Mutating a nanobody against a DUF995 domain-containing protein

The target was a DUF995 domain-containing protein from Alphaproteobacteria: MRKTLLTAIAAMAIATTFALADADVMASRYGNTTVSTDAKGAQTKVYYNADHTFTWKSGDTGGKGTWKVENGKICLTYEGTLPAGFTNPFCAPVVERKVGDNWSVGEGDNKRTVTVVKGIQ

The starting binder was this nanobody: QVQLQESGGGLVQAGGSLRLSCAASGYNFSDSQMGWYRQAPGKEREFVAAIKDPVNTNYADSVKGRFTISRDNAKNTVYLQMNSLKPEDTAVYYCAAFDPMLYAGFYWGQGTQVTVSS

Folding the sequences together gives this model.
């Protein structure tokens, strides 16, 4: 007969915690193309990167900058010359999206439809 | 496209005041930057004032101390209070917006005429 009494040390309220804050609202956009289409069918393409950079293009124009998300808003910091009197950053509400989602911004003739398309397009 | 509609222009004597309004529709007005520009006959359009929030405003040197930009996010409206008006303030005044979610850069309203008589 062996009596083995093991006293378990209270371990470990580890720790578990931890990835719960990791929902990245932007993640579906990385490596993909965000396409915004105006009421006349003109497109602007935006490429968000996981390193918090972005580029965009519309016709023969385009630009780049950095982004961050705080308090449910995306804030963009554009490189280069801004319109007179306007200053970085530029912020807007942001929500989680999936590749293939479609949503709208604006109303009437100002309406734009936005989607995330797989891949760099 | 963003829809911007100016109002409040008119004829006023020098030294008088006007308040311009710009109603914006259909986008993230409260987070956007808004501004006023003006164009006198035969001149280039020039910057007047811009607002990001109540503590982040910019003015052209020619209007500092006389003009005040403000916004009412509940009404989606930006204002330009113009005091101590001078004949050289005569121009078409344009509301302008830049909203990054539109990805289309800078938008203009239709304009409102301000005429300051001597």
């Amino acid at each position: 007969m062996r009596k083995t009494l093991l006293t378990a040390i209270a371990a470990m309220a580890i720790a578990t915690t931890f990835a719960l804050a990791d929902a990245d609202v932007m993640a579906s956009r990385y490596g993909n193309t965000t396409v915004s289409t105006d009421a006349k069918g003109a497109q602007t393409k935006v490429y968000y990167n996981a390193d918090h950079t972005f580029t965009w293009k519309s016709g023969d124009t385009g630009g780049k900058g950095t982004w961050k998300v705080e308090n449910g808003k995306i804030c963009l910091t554009y490189e280069g010359t801004l319109p007179a009197g306007f200053t970085n950053p530029f912020c807007a509400p942001v929500v989680e999206r999936k590749v293939g989602d479609n949503w709208s911004v604006g109303e009437g003739d100002n309406k734009r439809t936005v989607t995330v398309v797989k891949g760099i397009q | 496209q963003v829809q911007l509609q100016e109002s409040g222009g008119g004829l006023v004597q020098a030294g008088g005041s006007l308040r311009l309004s710009c109603a914006a529709s259909g986008y993230n007005f409260s987070d956007s930057q808004m501004g006023w520009y003006r164009q006198a006959p035969g001149k280039e359009r020039e910057f007047v004032a811009a607002i990001k929030d109540p503590v982040n405003t910019n003015y052209a040197d020619s209007v500092k101390g006389r003009f005040t930009i403000s916004r009412d996010n509940a009404k989606n409206t930006v204002y330009l209070q113009m005091n101590s008006l001078k004949p050289e303030d005569t121009a078409v005044y344009y509301c302008a917006a830049f909203d990054p979610m539109l990805y289309a850069g800078f938008y203009w309203g239709q304009g409102t005429q301000v005429t300051v008589s001597s």

Numbering runs sequentially along each chain, without an antibody scheme. All structures and binding effects were computed, not measured.

The nanobody started against the target's Pro83–Pro89 loop and neighboring strands. Its Gln33, Tyr37, Lys52 and Asn58 hydrogen-bonded to that loop's backbone, and its Asp31 formed a salt bridge with target Lys73. Its third binding loop, CDR3, lay across target Tyr78, Phe86 and Phe90 and reached Thr44 and Arg112.

1. The first variant changed Asn28 to Gly and Phe106 to Arg. Asn28 had touched target Pro93, and Phe106 target Pro83 and Phe86. The pair merited a look, because it improved predicted binding, and it became the best design so far. The binder shifted, Gly28 had no steady contact, and Arg106 stayed against target Phe86. These contacts did not explain the gain.

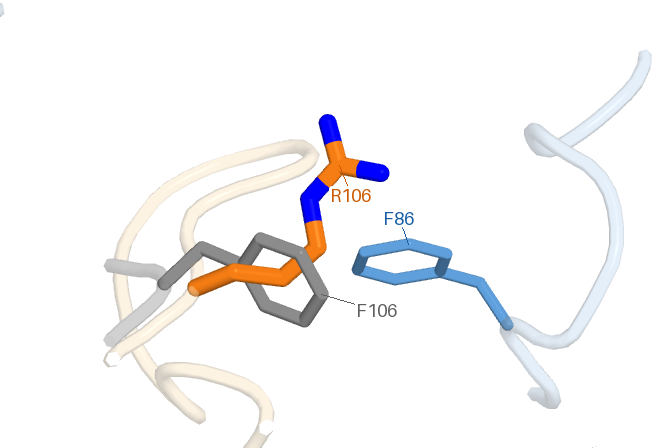
Phe106 to Arg near target Phe86, with the old binder overlaid on the new pose, the old side chain gray, the new orange and target residues blue. Each close-up shows one of several predicted models, with close polar atoms joined by dashes; the description keeps to bonds found in a majority of the models.

2. Next came Val55 to Gly, Phe98 to Leu and Ala104 to Phe. Val55 had no steady contact, Phe98 met target Gly85 and Phe86, and Ala104 met Phe86. Introducing them lowered predicted binding, so they were dropped. Leu98 touched target Phe86 and Phe90, while Phe104 lay against Thr44. Losing the hydrogen bond from binder Tyr103's backbone to target Tyr78 may have contributed.

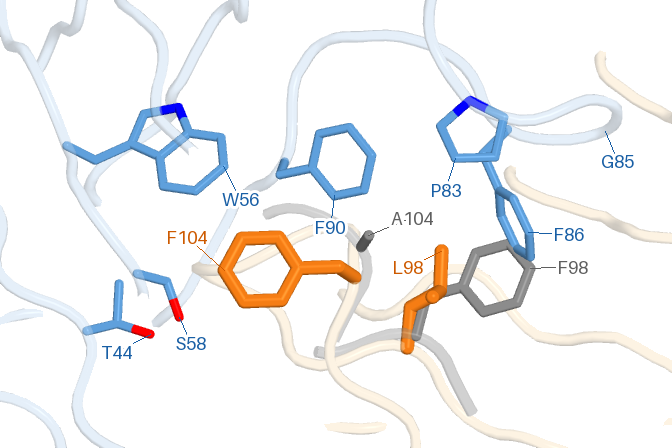
Phe98 to Leu and Ala104 to Phe, with target Thr44, Phe86 and Phe90.

3. Leu102 to Pro was paired with Ala104 to Phe. Leu102 had rested on target Thr44 and Arg112, and Ala104 on Phe86. The predicted verdict was unfavorable, and neither was kept. Pro102 moved to target Leu76, and Phe104 nestled among Trp56, Tyr78, Leu82, Pro83, Phe86 and Phe90. Binder Tyr103 no longer lay against target Tyr78, suggesting that the two rings competed for space.

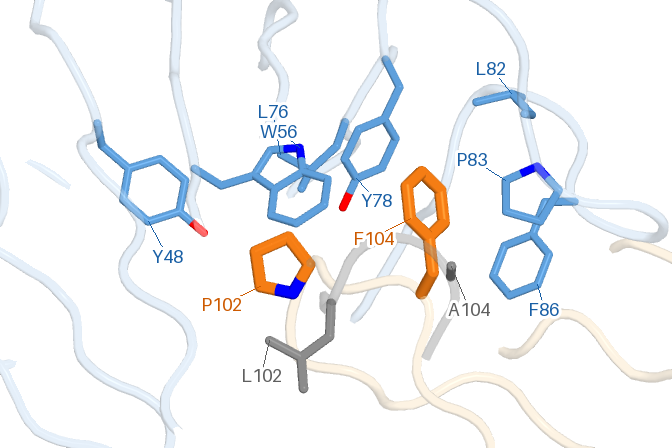
Leu102 to Pro and Ala104 to Phe, with target Leu76, Tyr78 and Phe86.

4. This variant combined Phe98 to Tyr, Tyr103 to Leu and Gly105 to Asp. Phe98 had touched target Gly85 and Phe86, and Gly105 grazed Phe86. Tyr103 had contacted target Trp56 and Pro83 and hydrogen-bonded to Tyr78 and Thr81. The model marked it a probably worse binder, and it was discarded. Tyr98 met target Pro83 and Phe86, and Asp105 only brushed Thr44 and Arg112. Leu103, lacking a hydroxyl, lost the bond to target Thr81, one possible cost.

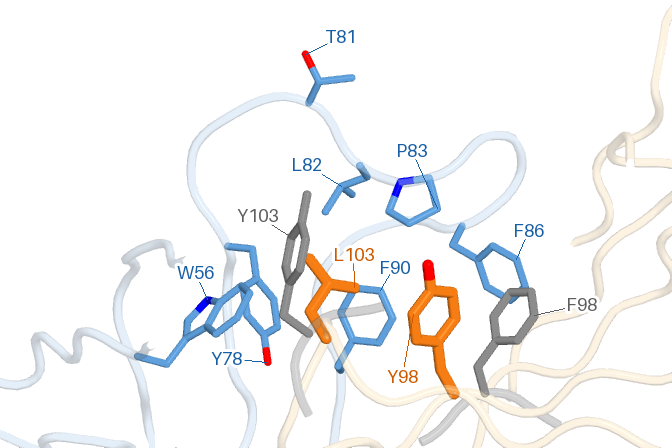
Tyr103 to Leu and Phe98 to Tyr, with target Tyr78, Thr81 and Phe86.

5. The mutations were Gln33 to Lys, Leu102 to Trp and Gly105 to Phe. Gln33 had hydrogen-bonded to target Thr87's backbone, Leu102 touched Thr44 and Arg112, and Gly105 grazed Phe86. Incorporating them sharply reduced predicted affinity, and they were rejected. No reliable pose emerged, perhaps because of the added bulk or the loss of glutamine's amide.

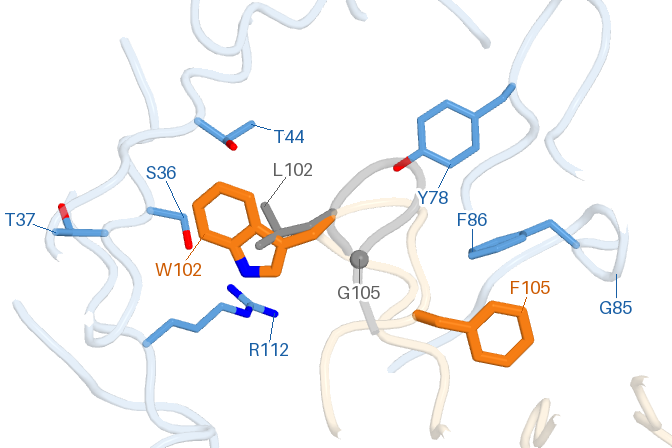
Leu102 to Trp and Gly105 to Phe, overlaid on the earlier pose near target Thr44, Phe86 and Arg112.

6. Met101 to Tyr, Leu102 to Pro and Tyr103 to Pro came together. Met101 had touched target Ile74, Leu76 and Ala92, Leu102 met Thr44 and Arg112, and Tyr103 met Trp56, Tyr78, Thr81 and Pro83. Predicted binding improved, making this the best design so far. Tyr101 hydrogen-bonded to target Pro93's backbone, Pro102 settled against Val46, Phe54, Trp56 and Tyr78, and Pro103 against Thr44 and Trp56. Prolines restrict the backbone, so the adjacent pair may have shaped CDR3 to fit this aromatic surface.

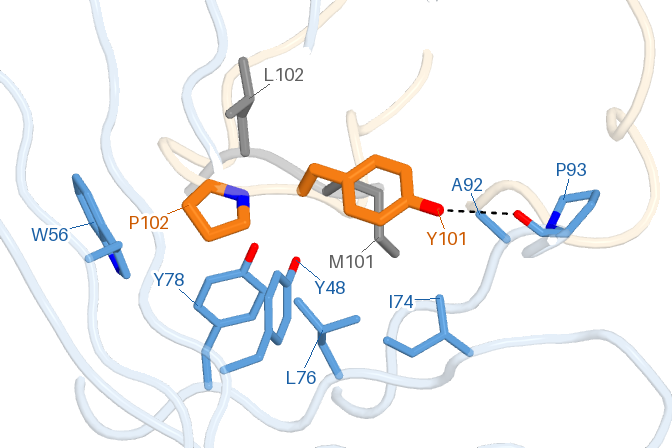
Leu102 to Pro and Met101 to Tyr, with target Trp56, Tyr78 and Pro93.

7. Ala104 to Phe was tried with Gly105 to Ser. Ala104 had touched target Tyr78, while Gly105 had no steady partner. The pair deserved attention, because it impaired predicted binding; it was not retained. Phe104 reached target Tyr78, Leu82, Pro83 and Phe86, and Ser105 skimmed Phe86. Losses elsewhere, including binder Lys52's hydrogen bond to target Thr87, may have outweighed this.

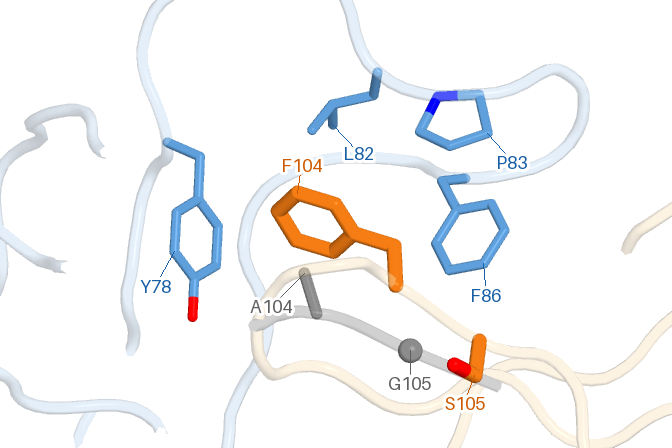
Ala104 to Phe and Gly105 to Ser, with target Tyr78, Pro83 and Phe86.

8. This variant carried Asn56 to Gly, Pro100 to Gly and Ala104 to Phe. Asn56 had no steady contact, Pro100 lay along target Phe90, Cys91 and Ala92, and Ala104 touched Tyr78. Introducing them lowered predicted binding, so they were set aside. Phe104 filled the hydrophobic patch around target Tyr78, but Gly100 kept only its backbone bond to that residue. The binder shifted and Gln33 lost its hydrogen bond to target Pro89, possibly offsetting the new packing.

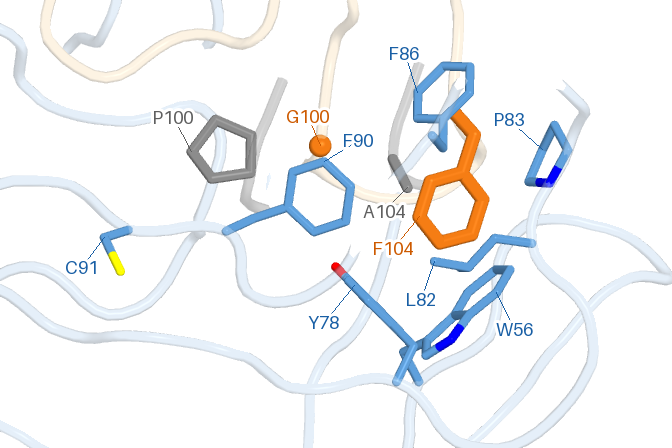
Pro100 to Gly and Ala104 to Phe, with target Tyr78, Phe86 and Phe90.

9. Next were Asp31 to His, Pro103 to Arg and Tyr107 to Leu. Asp31 had paired with target Lys73, Pro103 touched Thr44 and Trp56, and Tyr107 touched Asn110. The computed verdict was unfavorable, and none was kept. His31 traded the salt bridge for contact with target Ala92 and Pro93, and Leu107 only grazed Asn110. Arg103 sat near target Arg112, where like charges probably repelled.

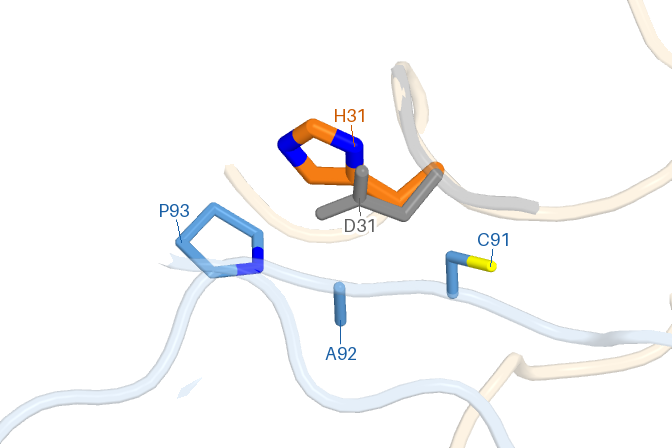
Asp31 to His near target Ala92 and Pro93, with the old binder overlaid on the new pose.

10. Gln33 to Ala accompanied Pro100 to Gly. Gln33 had hydrogen-bonded to the backbone of target Thr87 and Pro89, and Pro100 contacted Tyr78, Phe90, Cys91 and Ala92. The model rated this a probably much worse binder, and it was dropped. It could not be placed reliably. Alanine cannot make glutamine's side-chain bonds, so an anchor was plausibly lost.

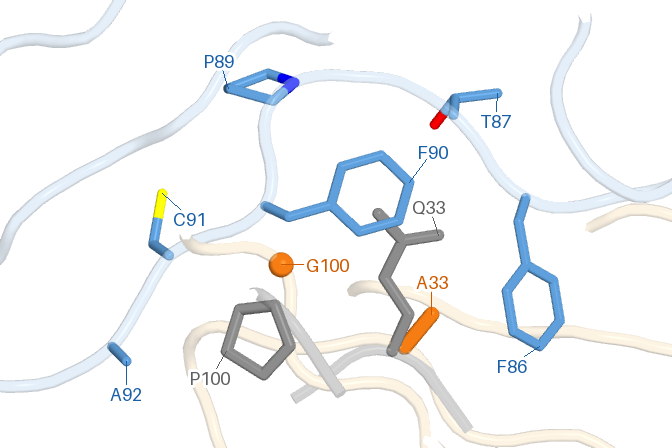
Pro100 to Gly and Gln33 to Ala, overlaid on the earlier pose near target Thr87, Pro89 and Phe90.

11. Phe98 to Leu joined Pro100 to Gly and Ala104 to Phe. Phe98 had touched target Phe86 and Phe90, Pro100 met Tyr78 and Phe90 through Ala92, and Ala104 met Tyr78. Incorporating them boosted predicted affinity, giving a new best design so far. Leu98 met target Gly85 and Phe86, Gly100 still bonded to Tyr78, and Phe104 contacted Trp56, Tyr78, Leu82, Pro83 and Phe86. The smaller leucine may have accommodated Phe104 in the remodeled loop, although variant 8 also differed at position 56, so leucine's role was not isolated.

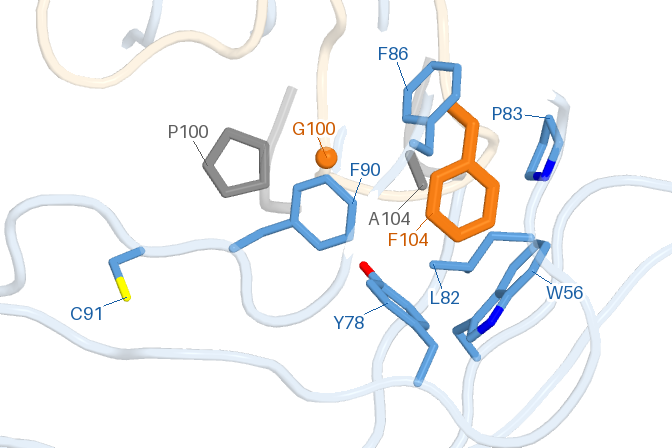
Pro100 to Gly and Ala104 to Phe, with target Trp56, Tyr78 and Phe86.

12. Gln33 to Ala was combined with Arg106 to Thr. Gln33 had hydrogen-bonded to target Thr87's backbone, while Arg106 bonded to Ala84's backbone and leaned on Phe86. Predicted binding worsened greatly, and both were discarded. No dependable pose was found, perhaps because both shorter side chains fell short of the target loop.

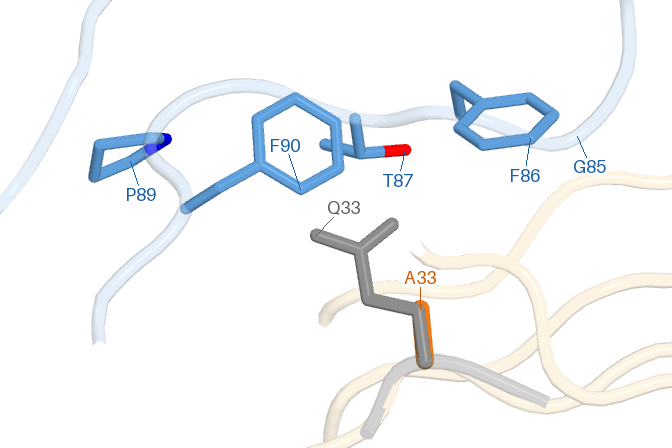
Gln33 to Ala, overlaid on the earlier pose near target Thr87 and Phe90.

13. The mutations were Asn58 to Lys, Gly100 to Arg and Pro103 to Ser. Asn58 had hydrogen-bonded to target Thr87, Gly100's backbone to Tyr78, and Pro103 touched Trp56 and Ser58. The set was notable, because it severely impaired predicted binding; it was rejected. The pose was uncertain, though two long, charged side chains may have been hard to accommodate.

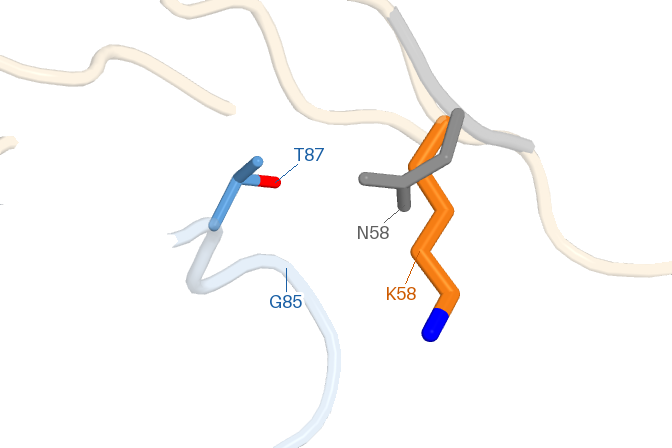
Asn58 to Lys, overlaid on the earlier pose near target Gly85 and Thr87.

14. Tyr101 to Val came with Gly105 to Ser. Tyr101 had touched target Ser36, Val46 and Arg112, and Gly105 grazed Phe86. Introducing them raised predicted binding, and this became the best design so far. Val101 rested on target Thr44 and Arg112, while Ser105 still only skimmed Phe86. Binder Pro102 gained a backbone hydrogen bond to target Thr44, and Phe104 reached Phe90, suggesting that compact valine let the loop seat better.

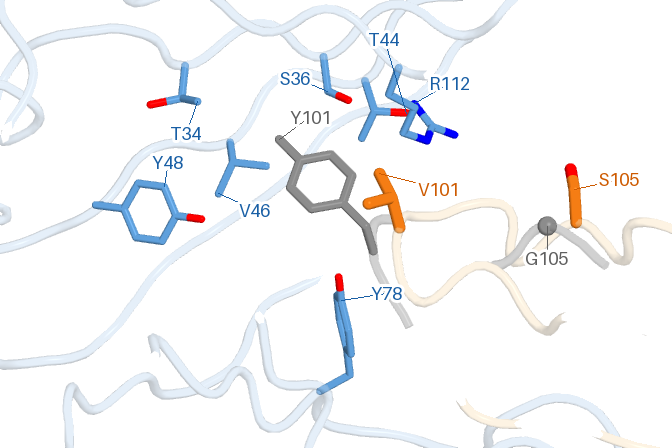
Tyr101 to Val and Gly105 to Ser, with target Thr44, Val46 and Arg112.

15. This variant changed Tyr27 to Phe and Lys52 to Val. Tyr27 had touched target Glu107, and Lys52 hydrogen-bonded to the backbone of Asn88 and Pro89. The predicted verdict was unfavorable, so neither was kept. Phe27 moved to target Asn110, and Val52 merely brushed Thr87. Losing lysine's bonds, along with binder Asp31's salt bridge, probably contributed.

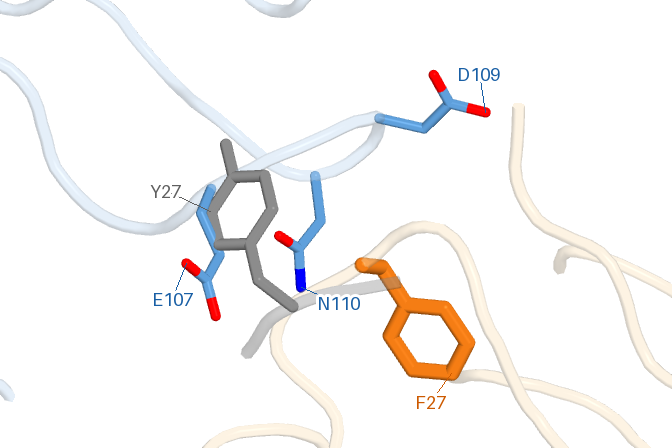
Tyr27 to Phe near target Glu107 and Asn110, with the old binder overlaid on the new pose.

16. Ala50 to Gly was paired with Asp99 to Arg. Ala50 had touched target Gly85, and Asp99 formed a salt bridge with Arg112. The model judged this a probably far worse binder, and it was dropped. The pose shifted, Gly50 lost steady contact, and Arg99 only grazed target Phe86. Reversing the charge facing target Arg112 likely unseated CDR3, since binder Val101 also lost its contacts.

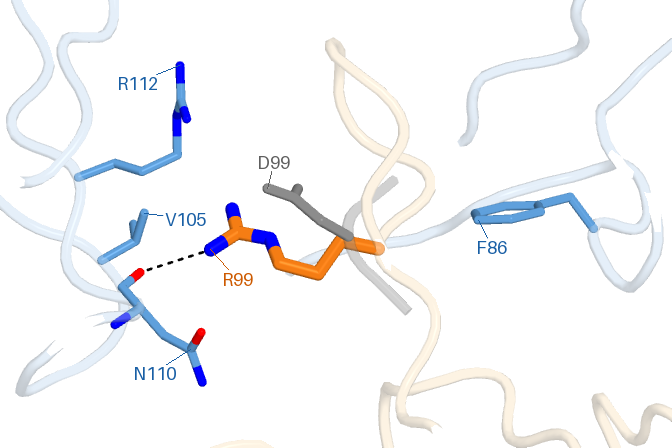
Asp99 to Arg, with target Phe86 and Arg112.

17. Next came Tyr27 to Ile, Gln33 to Leu and Lys52 to Gly. Tyr27 had touched target Glu107, while Gln33 and Lys52 between them hydrogen-bonded to the backbone from Thr87 to Pro89. Incorporating them greatly reduced predicted affinity, and they were discarded. The binder shifted, Ile27 met target Asn110, and Gly52 had no steady partner. Leu33 touched target Phe86 and Phe90, but nonpolar contact apparently could not replace the hydrogen bonds.

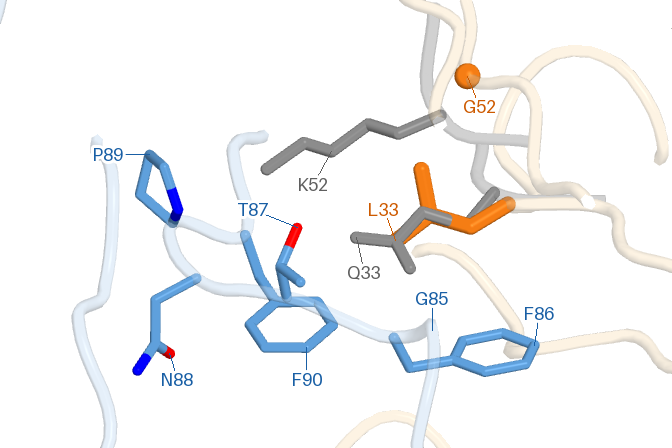
Gln33 to Leu and Lys52 to Gly, with target Thr87, Asn88, Pro89 and Phe90.

18. This variant combined Val101 to Gln, Pro103 to Gln and Tyr107 to Leu. Val101 had touched target Thr44 and Arg112, Pro103 grazed Thr44 and Ser58, and Tyr107 met Asp109 and Asn110. Predicted binding worsened sharply, and none was retained. Gln101 hydrogen-bonded to target Ile74, Phe90 and Arg112, Gln103 to Thr44 and Ser58, and Leu107 kept only Asn110. Binder Pro102, however, lost its bond to target Thr44 and its packing against Trp56 and Tyr78, which may have mattered more.

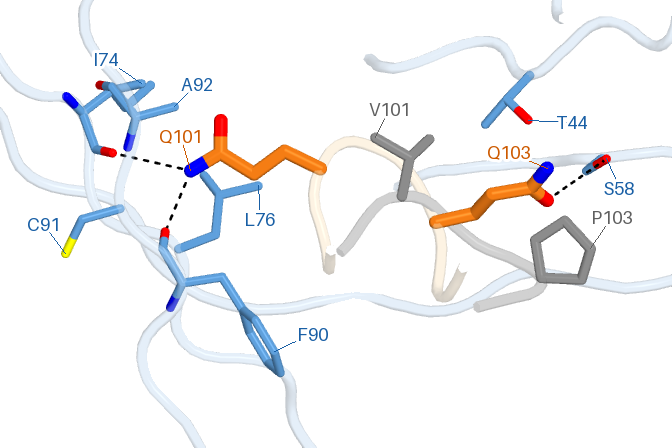
Val101 to Gln and Pro103 to Gln, with target Thr44, Ser58, Ile74 and Phe90.

The overall best was variant 14, which built on variants 1, 6 and 11. It had a confidently modeled interface and was predicted to bind far better than the start.

Its sequence was: QVQLQESGGGLVQAGGSLRLSCAASGYGFSDSQMGWYRQAPGKEREFVAAIKDPVNTNYADSVKGRFTISRDNAKNTVYLQMNSLKPEDTAVYYCAALDGVPPFSRYWGQGTQVTVSS

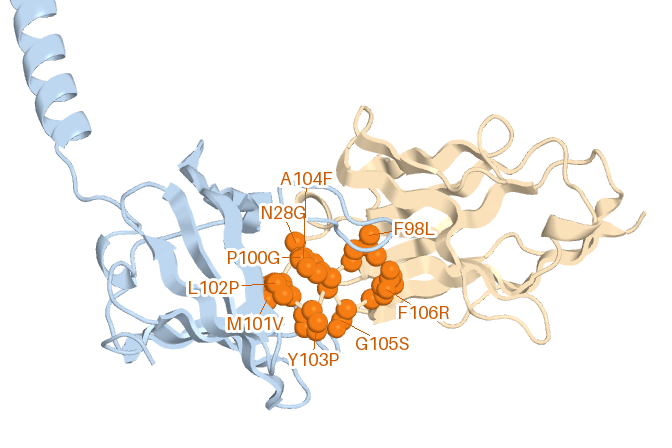
The final complex, with the target pale blue, the binder pale orange and side chains that differ from the start as orange spheres.

Because mutations always came in groups, the preferences at single positions remained inferences. The predictions favored hydrogen-bond donors facing the target's Ala84–Pro89 backbone: binder Gln33, Tyr37, Lys52 and Arg106. They also favored acidic Asp31 and Asp99 opposite target Lys73 and Arg112, and Tyr27 and Tyr107 beside the target's Glu107–Asn110 loop.

For the hydrophobic surface around target Trp56, Tyr78 and Phe86, the predictions favored a compact CDR3 of Leu98, Gly100, Val101, Pro102 and Pro103, followed by an aromatic Phe104. That phenylalanine appeared in an improved variant only with Leu98, Gly100 and both prolines present. The predictions disfavored replacing Gln33, removing Lys52's donor, placing positive charge near target Arg112, and adding polar contacts at the expense of Pro102's fit.